The binder covers a mixed surface on a DUF6924 domain-containing protein from Aliiroseovarius: helices bearing hydrophobic, amide and acidic side chains, bordered by loops and the two ends of the chain. The structures and the direction of each binding change are computed, and none has been confirmed by measurement.

Target sequence: MEDTTPFVRTDFSDSSKWKALLEEVSTENEMGFRAFVEPISDSRFDSADPVDVAHEYADAVVVFVVDVHTIQTGEVLCLNGEAPTEQIRAKAKDLWVVENNLSIGNLLFDELVEQVGEDGVLQSLEL

Starting nanobody (VHH): QVQLVESGGGSVQAGGSLRLSCAASGVTDSIKFMGWFRQAPGKQREFVAAISRDGGSTYYADSVKGRFTITRDNAKNTMYLQMDSLKPEDTAVYYCNAFTKVSGERPDAYWGQGTQVTVSS

The predicted pose of the binder on its target:
């Protein structure tokens, strides 16, 4: 695959928040890091089951889903591409941690799972 | 390219202390983060601690908070992990890790070869 990770919209209720989230994850932070994503805003995915979405991108190490929860909280769903029922949430500001580490092979998805809090959200680390 | 060399591992009794070092060489100006991971036999590699180059920010796994201290010496391009109050469950191979920044690209990650820490009861 090319150097981008699928960033798939499944909630179409708020285009402004979708665009703001995409801009946030794609913009370098103060340390110069960002997620490298391919935005996918295809209405066939409206309200789709995220596991079904991940199966459409079987070659991806991780698939990101922007669903209604993401619109309400800013927490992006991250699905293990090899085992899409294994999932974590990450705040938009921390998505680069997930995307970079997995895409470059520095960490495994299971190793990121060890860094989530009790709420299933990746603890905000400045890694 | 960056090379990382760990040192300071060894054997110690529970309650003891060790200090690990990770010396970086090569294109070290590009390093933005350095950290430690560890792996015990038959277990997954786990995060221990990390330190940012620019801000002095430090991060610790819950299992080591209050016992381990990560520091850096930018003049020597060396990161240290002071491990106090060691427990048998701290026994593992400890790996140094670094993240580098390349403009417009994902960072590169580098790993050392590891240093054995053994804590006997």
């Amino acid at each position: 695959m090319e150097d981008t990770t699928p960033f798939v919209r499944t909630d179409f209720s708020d285009s402004s928040k979708w665009k703001a989230l995409l801009e946030e994850v794609s913009t370098e932070n103060e340390m110069g890091f960002r997620a490298f994503v391919e935005p996918i805003s295809d209405s066939r995915f409206d309200s789709a089951d995220p596991v079904d979405v991940a199966h459409e991108y079987a070659d991806a190490v991780v698939v990101f889903v922007v669903d209604v929860h993401t619109i309400q909280t800013g927490e992006v769903l991250c699905l293990n591409g090899e085992a899409p029922t294994e999932q974590i949430r990450a705040k938009a500001k921390d998505l680069w941690v997930v995307e970079n580490n997995l895409s470059i092979g520095n960490l495994l998805f299971d190793e990121l799972v060890e860094q989530v809090g009790e709420d299933g959200v990746l603890q905000s680390l400045e890694l | 390219q960056v090379q990382l060399v760990e040192s300071g591992g060894g054997s110690v009794q529970a309650g003891g202390s060790l200090r690990l070092s990770c010396a970086a060489s090569g294109v070290t100006d590009s390093i933005k983060f350095m950290g430690w991971f560890r792996q015990a036999p038959g277990k997954q590699r786990e995060f221990v601690a990390a330190i940012s180059r620019d801000g002095g920010s430090t991060y610790y796994a819950d299992s080591v908070k209050g016992r381990f201290t990560i520091t850096r010496d930018n003049a020597k391009n060396t990161m240290y992990l002071q491990m106090d109050s060691l427990k048998p469950e701290d026994t593992a191979v400890y790996y140094c890790n670094a993240f580098t920044k390349v403009s417009g690209e994902r960072p590169d990650a580098y790993w050392g070869q590891g240093t054995q820490v053994t804590v006997s009861s």

Numbering runs sequentially along each chain and follows no antibody scheme. Every change is made in the binder and judged against the baseline, the best design so far.

## Round 1: F33Y and R106F

Together, F33Y in CDR1 and R106F in CDR3 are predicted to hurt binding badly. Binder F33 rests against target M31, F33 and L127, while binder R106 forms salt bridges with target D3 and E99. The variant cannot be placed reliably. Losing the positive charge is a plausible cause, but the changes are not separated here.

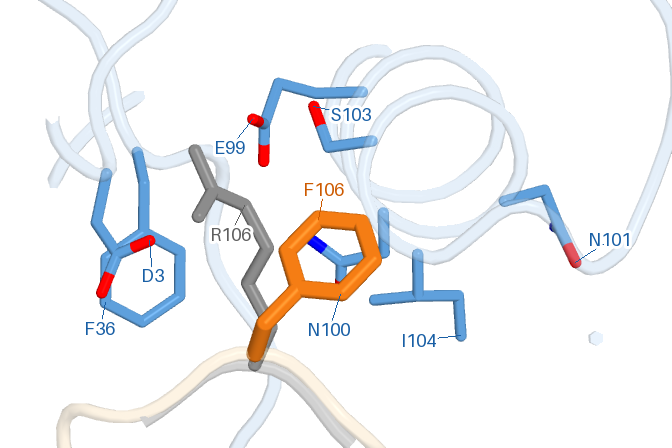
R106F, laid onto the earlier pose near target D3, F36 and E99, with the old side chain gray, the new one orange and target residues blue. The close-ups each come from a single predicted structure, whose polar contacts are dashed; the text goes by what most predictions agree on, which may be fewer bonds.

## Round 2: G104E and P107A

With G104E and P107A in CDR3, the binder is expected to bind far more weakly, and its position becomes uncertain. Binder G104 grazes target E28, R34 and F36, and P107 sits against target F33 and N100. Glutamate may repel E28, or alanine may loosen the loop.

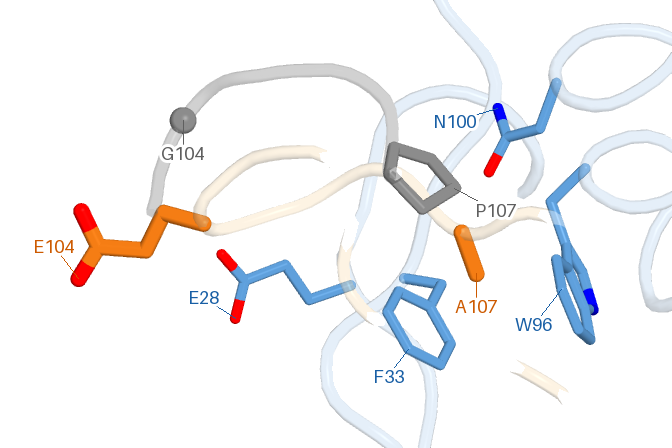
G104E and P107A beside target E28, F33, W96 and N100.

## Round 3: F99H and P107Q

With F99H and P107Q applied to CDR3, predicted binding is greatly reduced, and no dependable complex emerges. Binder F99 lies against target W96, N101, I104 and N106. Both changes put polar groups into packed positions, so either could be responsible.

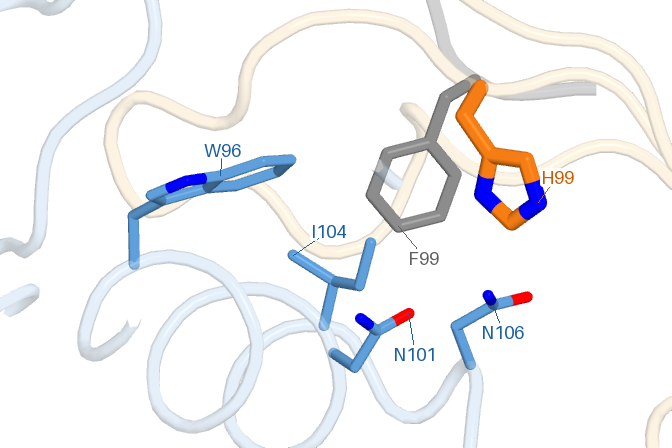
F99H, laid onto the earlier pose near target W96, N101, I104 and N106.

## Round 4: R106I

R106I alone severely hurts modelled binding and leaves the placement unresolved. Arginine lies along target F36, N100, S103 and I104, hydrogen bonds to the D3 backbone, and pairs with D3 and E99. Short, branched isoleucine offers neither that reach nor that charge, which probably explains the loss.

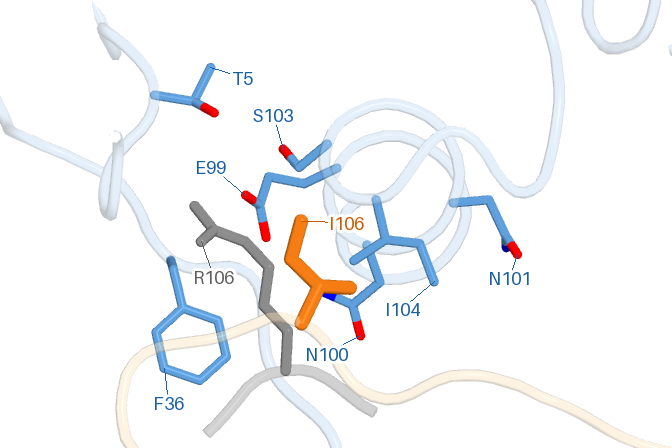
R106I among target F36, E99, N100, S103 and I104.

## Round 5: G104N

The G104N binder is predicted to bind more strongly and becomes the baseline. Where glycine only brushes the target, asparagine makes a backbone hydrogen bond with target E28 and a hydrogen bond to R34. A neutral amide seems well suited to these oppositely charged neighbors. Elsewhere, binder K65 gains a salt bridge with target E126.

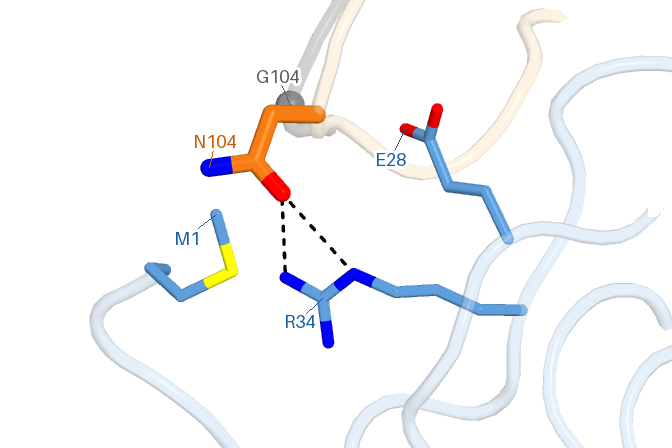
G104N beside target E28 and R34.

## Round 6: F99L

With F99L applied, computed binding is roughly maintained, and the baseline stays. Phenylalanine now touches target F33, W96, N101 and N106, whereas leucine keeps only W96. The binder's K65 salt bridge also disappears. Hydrophobic contact with W96 may be enough here, without an aromatic ring.

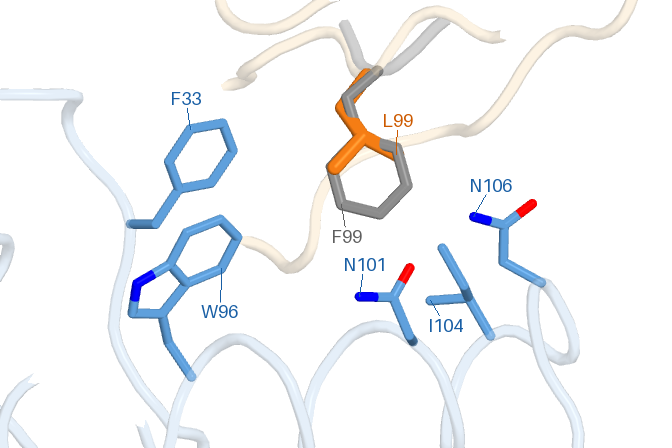
F99L near target F33, W96, N101 and N106.

## Round 7: Y59L and F99L

Pairing Y59L in CDR2 with F99L helps predicted binding, and both are carried forward. Binder Y59 covers target L125, E126 and L127, while leucine shifts to Q123 and L125. Binder S57 now meets L125, and T58 forms a backbone-to-backbone hydrogen bond with target E126. L99 again keeps only target W96, and binder N104 loses its bond to R34.

Since F99L alone is neutral, the gain probably comes from Y59L or from the combination. The smaller side chain may let CDR2 settle against the target's tail.

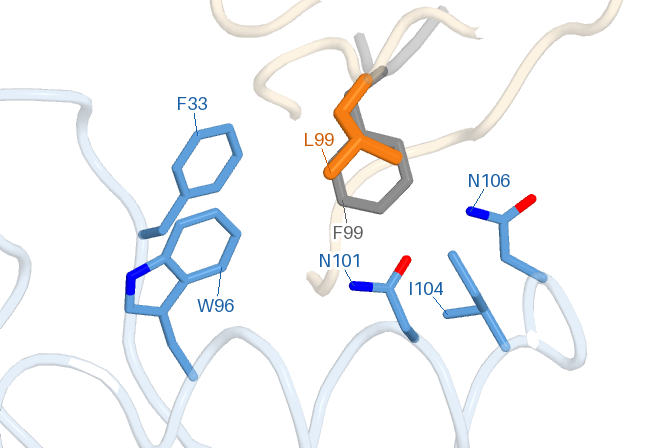
F99L, made together with Y59L, near target F33, W96, N101 and N106.

## Round 8: R106M

The R106M binder is expected to bind far more weakly, with no trustworthy placement. Methionine is long and flexible, but it cannot replace arginine's salt bridges to target D3 and E99. Length without charge appears insufficient.

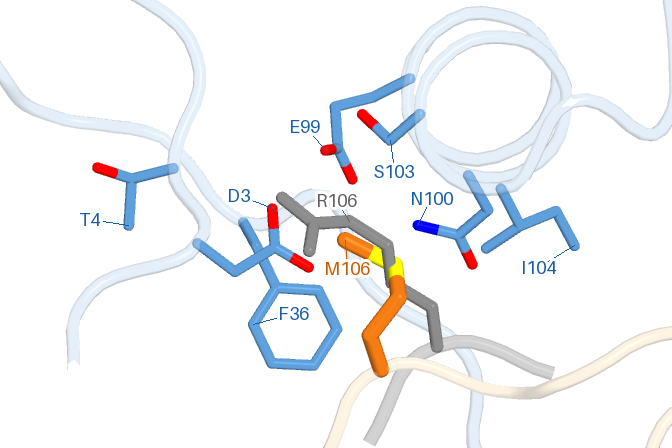
R106M near target D3, F36, E99 and I104.

## Round 9: P107M

With P107M applied, predicted binding falls sharply and the complex is ill defined. Proline fits against target F33 and N100 while restraining the backbone. Methionine is also hydrophobic, so the ring's compact shape or rigidity is probably what matters.

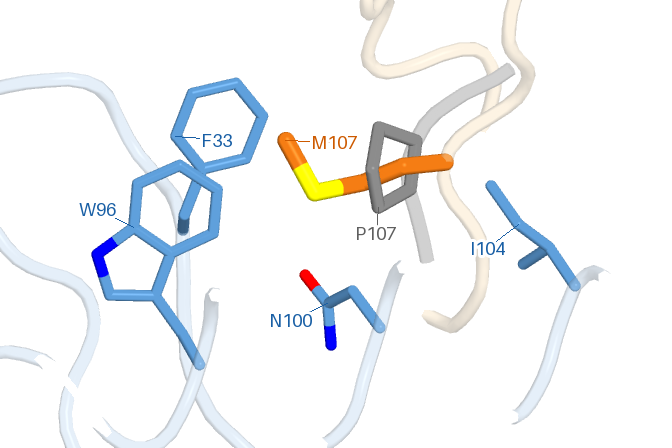
P107M, laid onto the earlier pose near target F33, W96 and N100.

## Round 10: L59F

L59F hurts modelled binding and is dropped. Phenylalanine keeps leucine's contacts with target Q123 and L125 and adds S124, but binder S57 loses L125. Contacts with target M31 and R34 return elsewhere, so the picture is mixed. As with tyrosine, a ring may fit against the tail less well than leucine.

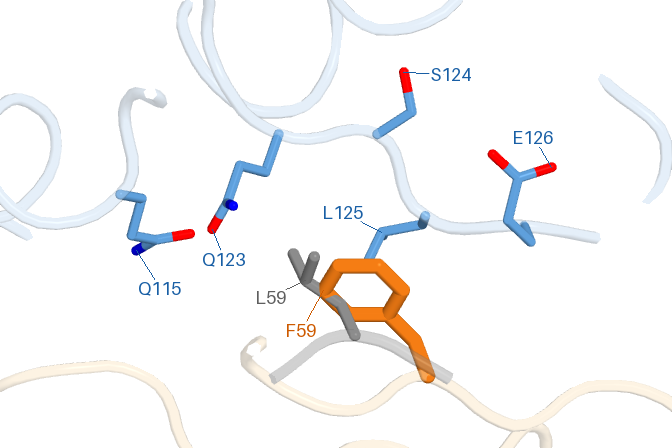
L59F beside target Q123, S124, L125 and E126.

## Round 11: N104S

The N104S binder is predicted to bind about as strongly as the baseline, which keeps asparagine. By now N104 only skims target E28 and F36, and serine does much the same, also brushing R34. Either small polar residue seems acceptable, and the hydrogen bonds of round 5 appear dispensable.

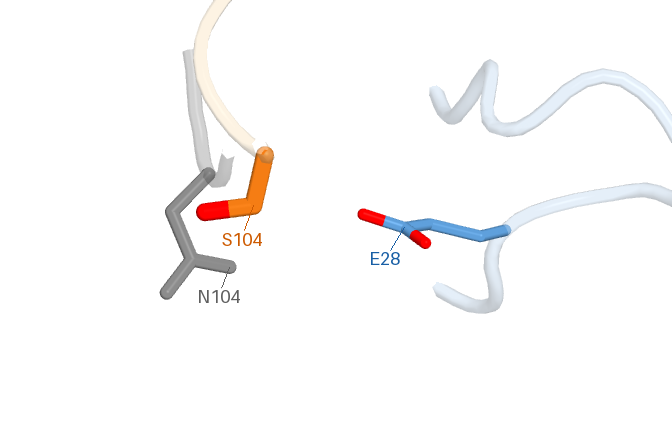
N104S beside target E28.

## Round 12: L99P

With L99P applied, expected binding is greatly reduced, and the binder has no clear position. Proline replaces the leucine that meets target W96 and removes a backbone NH, which may distort the base of CDR3.

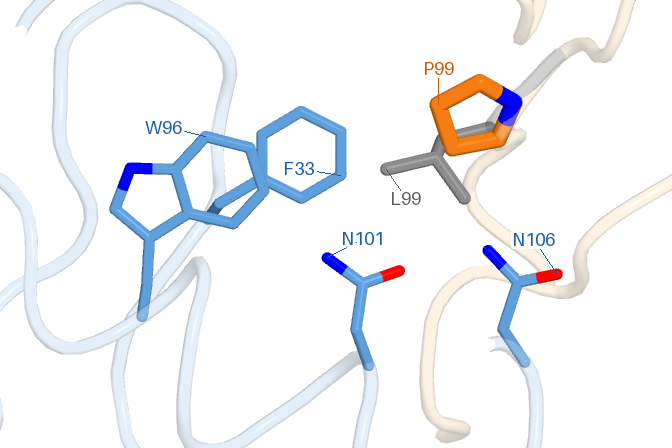
L99P, laid onto the earlier pose near target F33, W96, N101 and N106.

## Round 13: N97R

N97R, at the start of CDR3, badly hurts predicted binding. Asparagine sits lightly against target N106, while arginine presses on it and hydrogen bonds to target N101. Binder S57 also gains contact with target E126, but L99 loses W96 and T58 loses its backbone bond to E126. The long side chain may gain its contacts by displacing more useful ones.

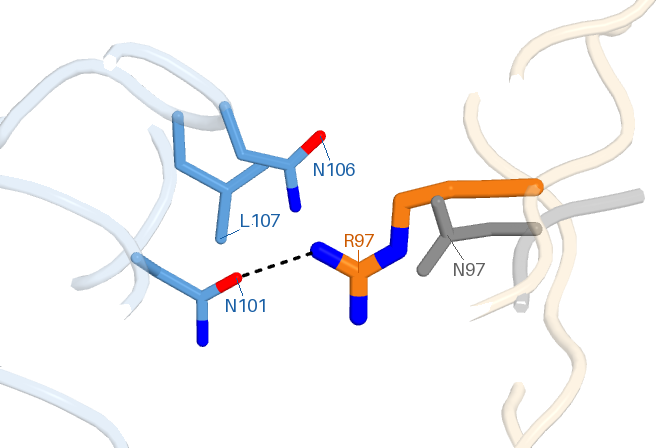
N97R among target N101, N106 and L107.

## Round 14: K101Y

With K101Y in CDR3, the binder is computed to bind more strongly and becomes the baseline. Lysine forms a salt bridge with target E28 and a hydrogen bond to the G32 backbone. Tyrosine trades these for a hydrogen bond to E28 and still lies against G32. Binder K32 and F33 gain contact with target M31, and binder F33 also reaches W96. The ring may help seat CDR1 while its hydroxyl satisfies the acid.

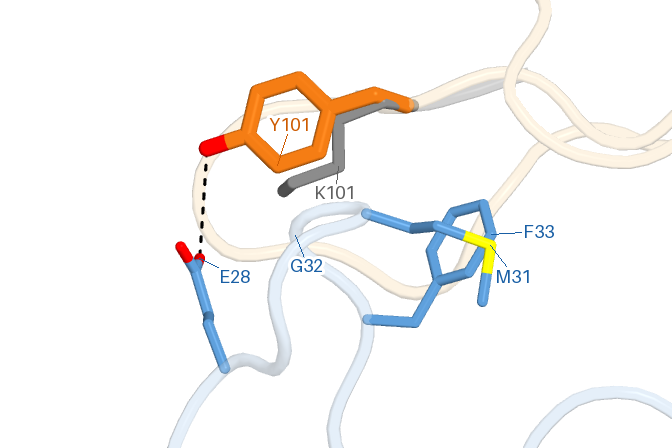
K101Y beside target E28, M31, G32 and F33.

## Round 15: K32E and L99I

With K32E in CDR1 and L99I applied, predicted binding drops steeply. Binder position 32 loses target M31, and position 99 loses W96, though both keep target F33. Binder Y101 also loses its bond to E28. These losses seem to outweigh new contacts with target F33 and N106, but neither change can be singled out.

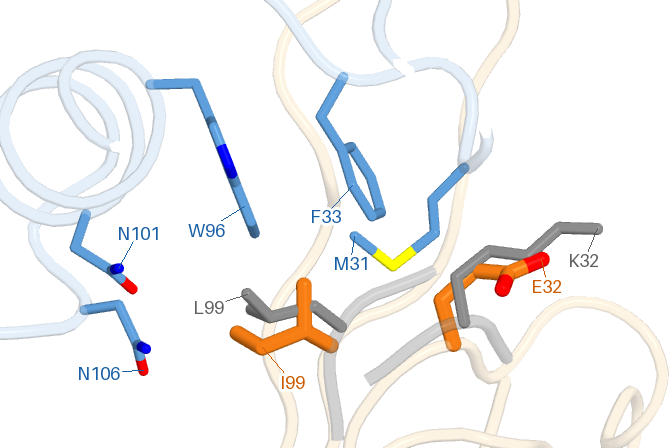
K32E and L99I near target M31, F33 and W96.

## Round 16: S57Y and N104K

S57Y in CDR2 and N104K together severely hurt modelled binding, leaving no credible placement. Binder S57 touches target L125, and N104 lies just within reach of target R34 and F36. Tyrosine could crowd the tail, or lysine could repel R34.

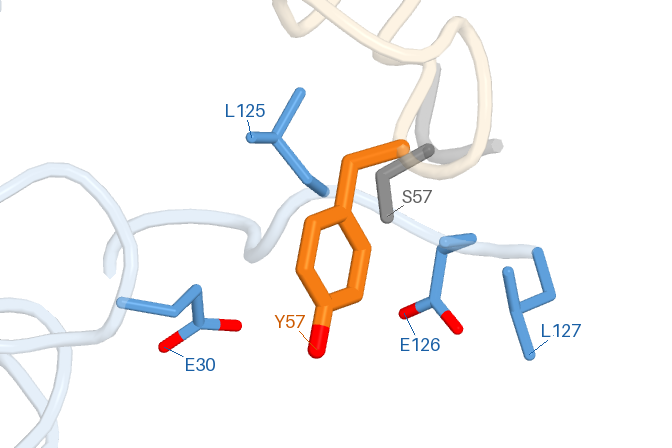
S57Y, laid onto the earlier pose near target L125, E126 and L127.

## Round 17: R106K

The R106K binder is expected to bind more weakly, and arginine stays. Lysine preserves the salt bridge with target E99 and the bond to the D3 backbone, and adds a hydrogen bond to S103. It loses contact with target N100, however, and binder E105 ends up near the like-charged target E2. The loss is milder than with uncharged replacements, suggesting that charge matters most and arginine's shape adds to it.

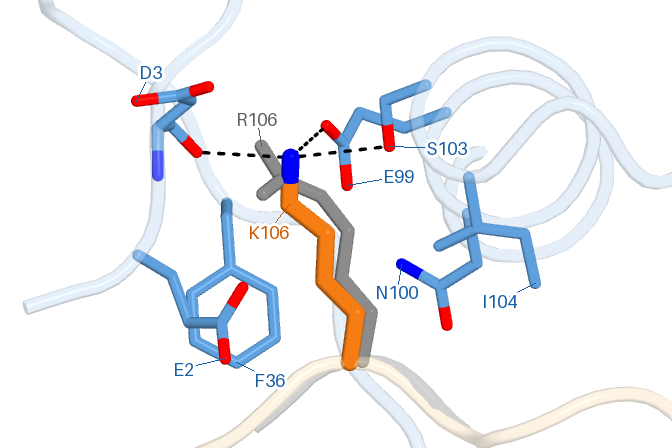
R106K among target E2, D3, E99, N100 and S103.

## Round 18: F33L

With F33L applied to CDR1, predicted binding is enhanced, and the change is kept. Leucine meets target M31, W96 and L125, just as phenylalanine does. Both suit this hydrophobic patch, and the contacts do not explain the gain.

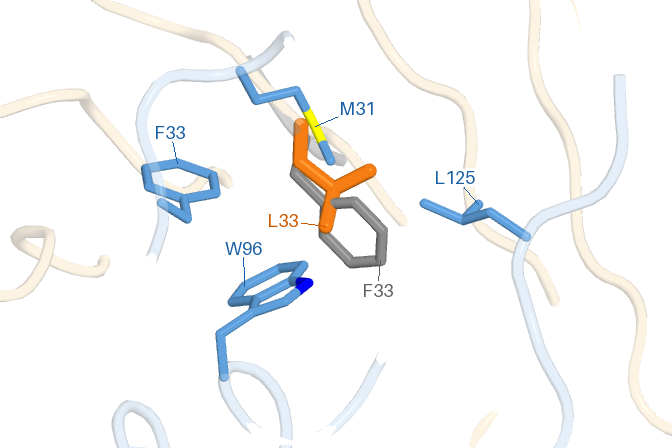
F33L among target M31, F33, W96 and L125.

## What the target wants

The best design carries F33L, Y59L, F99L, K101Y and G104N. It is predicted to bind far more strongly than the starting nanobody, with a confidently modelled interface.

Final sequence: QVQLVESGGGSVQAGGSLRLSCAASGVTDSIKLMGWFRQAPGKQREFVAAISRDGGSTLYADSVKGRFTITRDNAKNTMYLQMDSLKPEDTAVYYCNALTYVSNERPDAYWGQGTQVTVSS

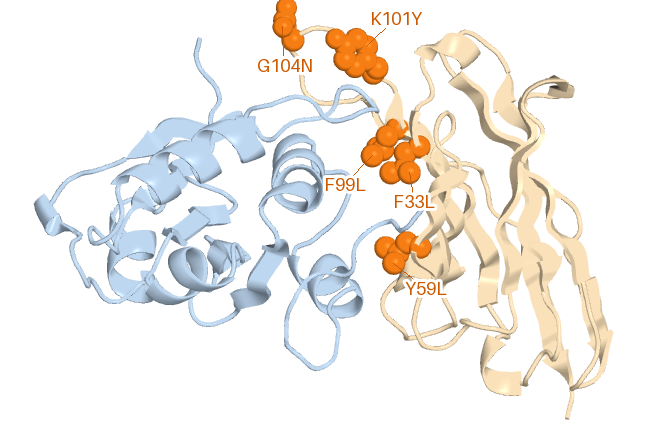
The final complex, with the target pale blue, the binder pale orange and the side chains that differ from the start as orange spheres.

The predictions favor a CDR3 anchored by R106, which reaches target D3 and E99, and by P107 against target F33 and N100. On the hydrophobic patch around target W96, they favor leucine at binder position 33 and leucine or phenylalanine at 99. Leucine at 59 suits the target's tail, tyrosine at 101 suits target E28 and G32, and a small neutral polar residue suits 104. Binder framework residues F37, Q44, R45 and W111 cover target N106, L107, D110 and E111, though their importance is untested.

The predictions disfavor replacing binder R106, especially with an uncharged residue, or giving up P107. They also argue against arginine at 97, proline at 99 and an aromatic ring at 59. A charge at 104, bulk at 57, tyrosine at 33, glutamate at 32, and histidine or isoleucine at 99 deserve caution, although each appears only alongside another change.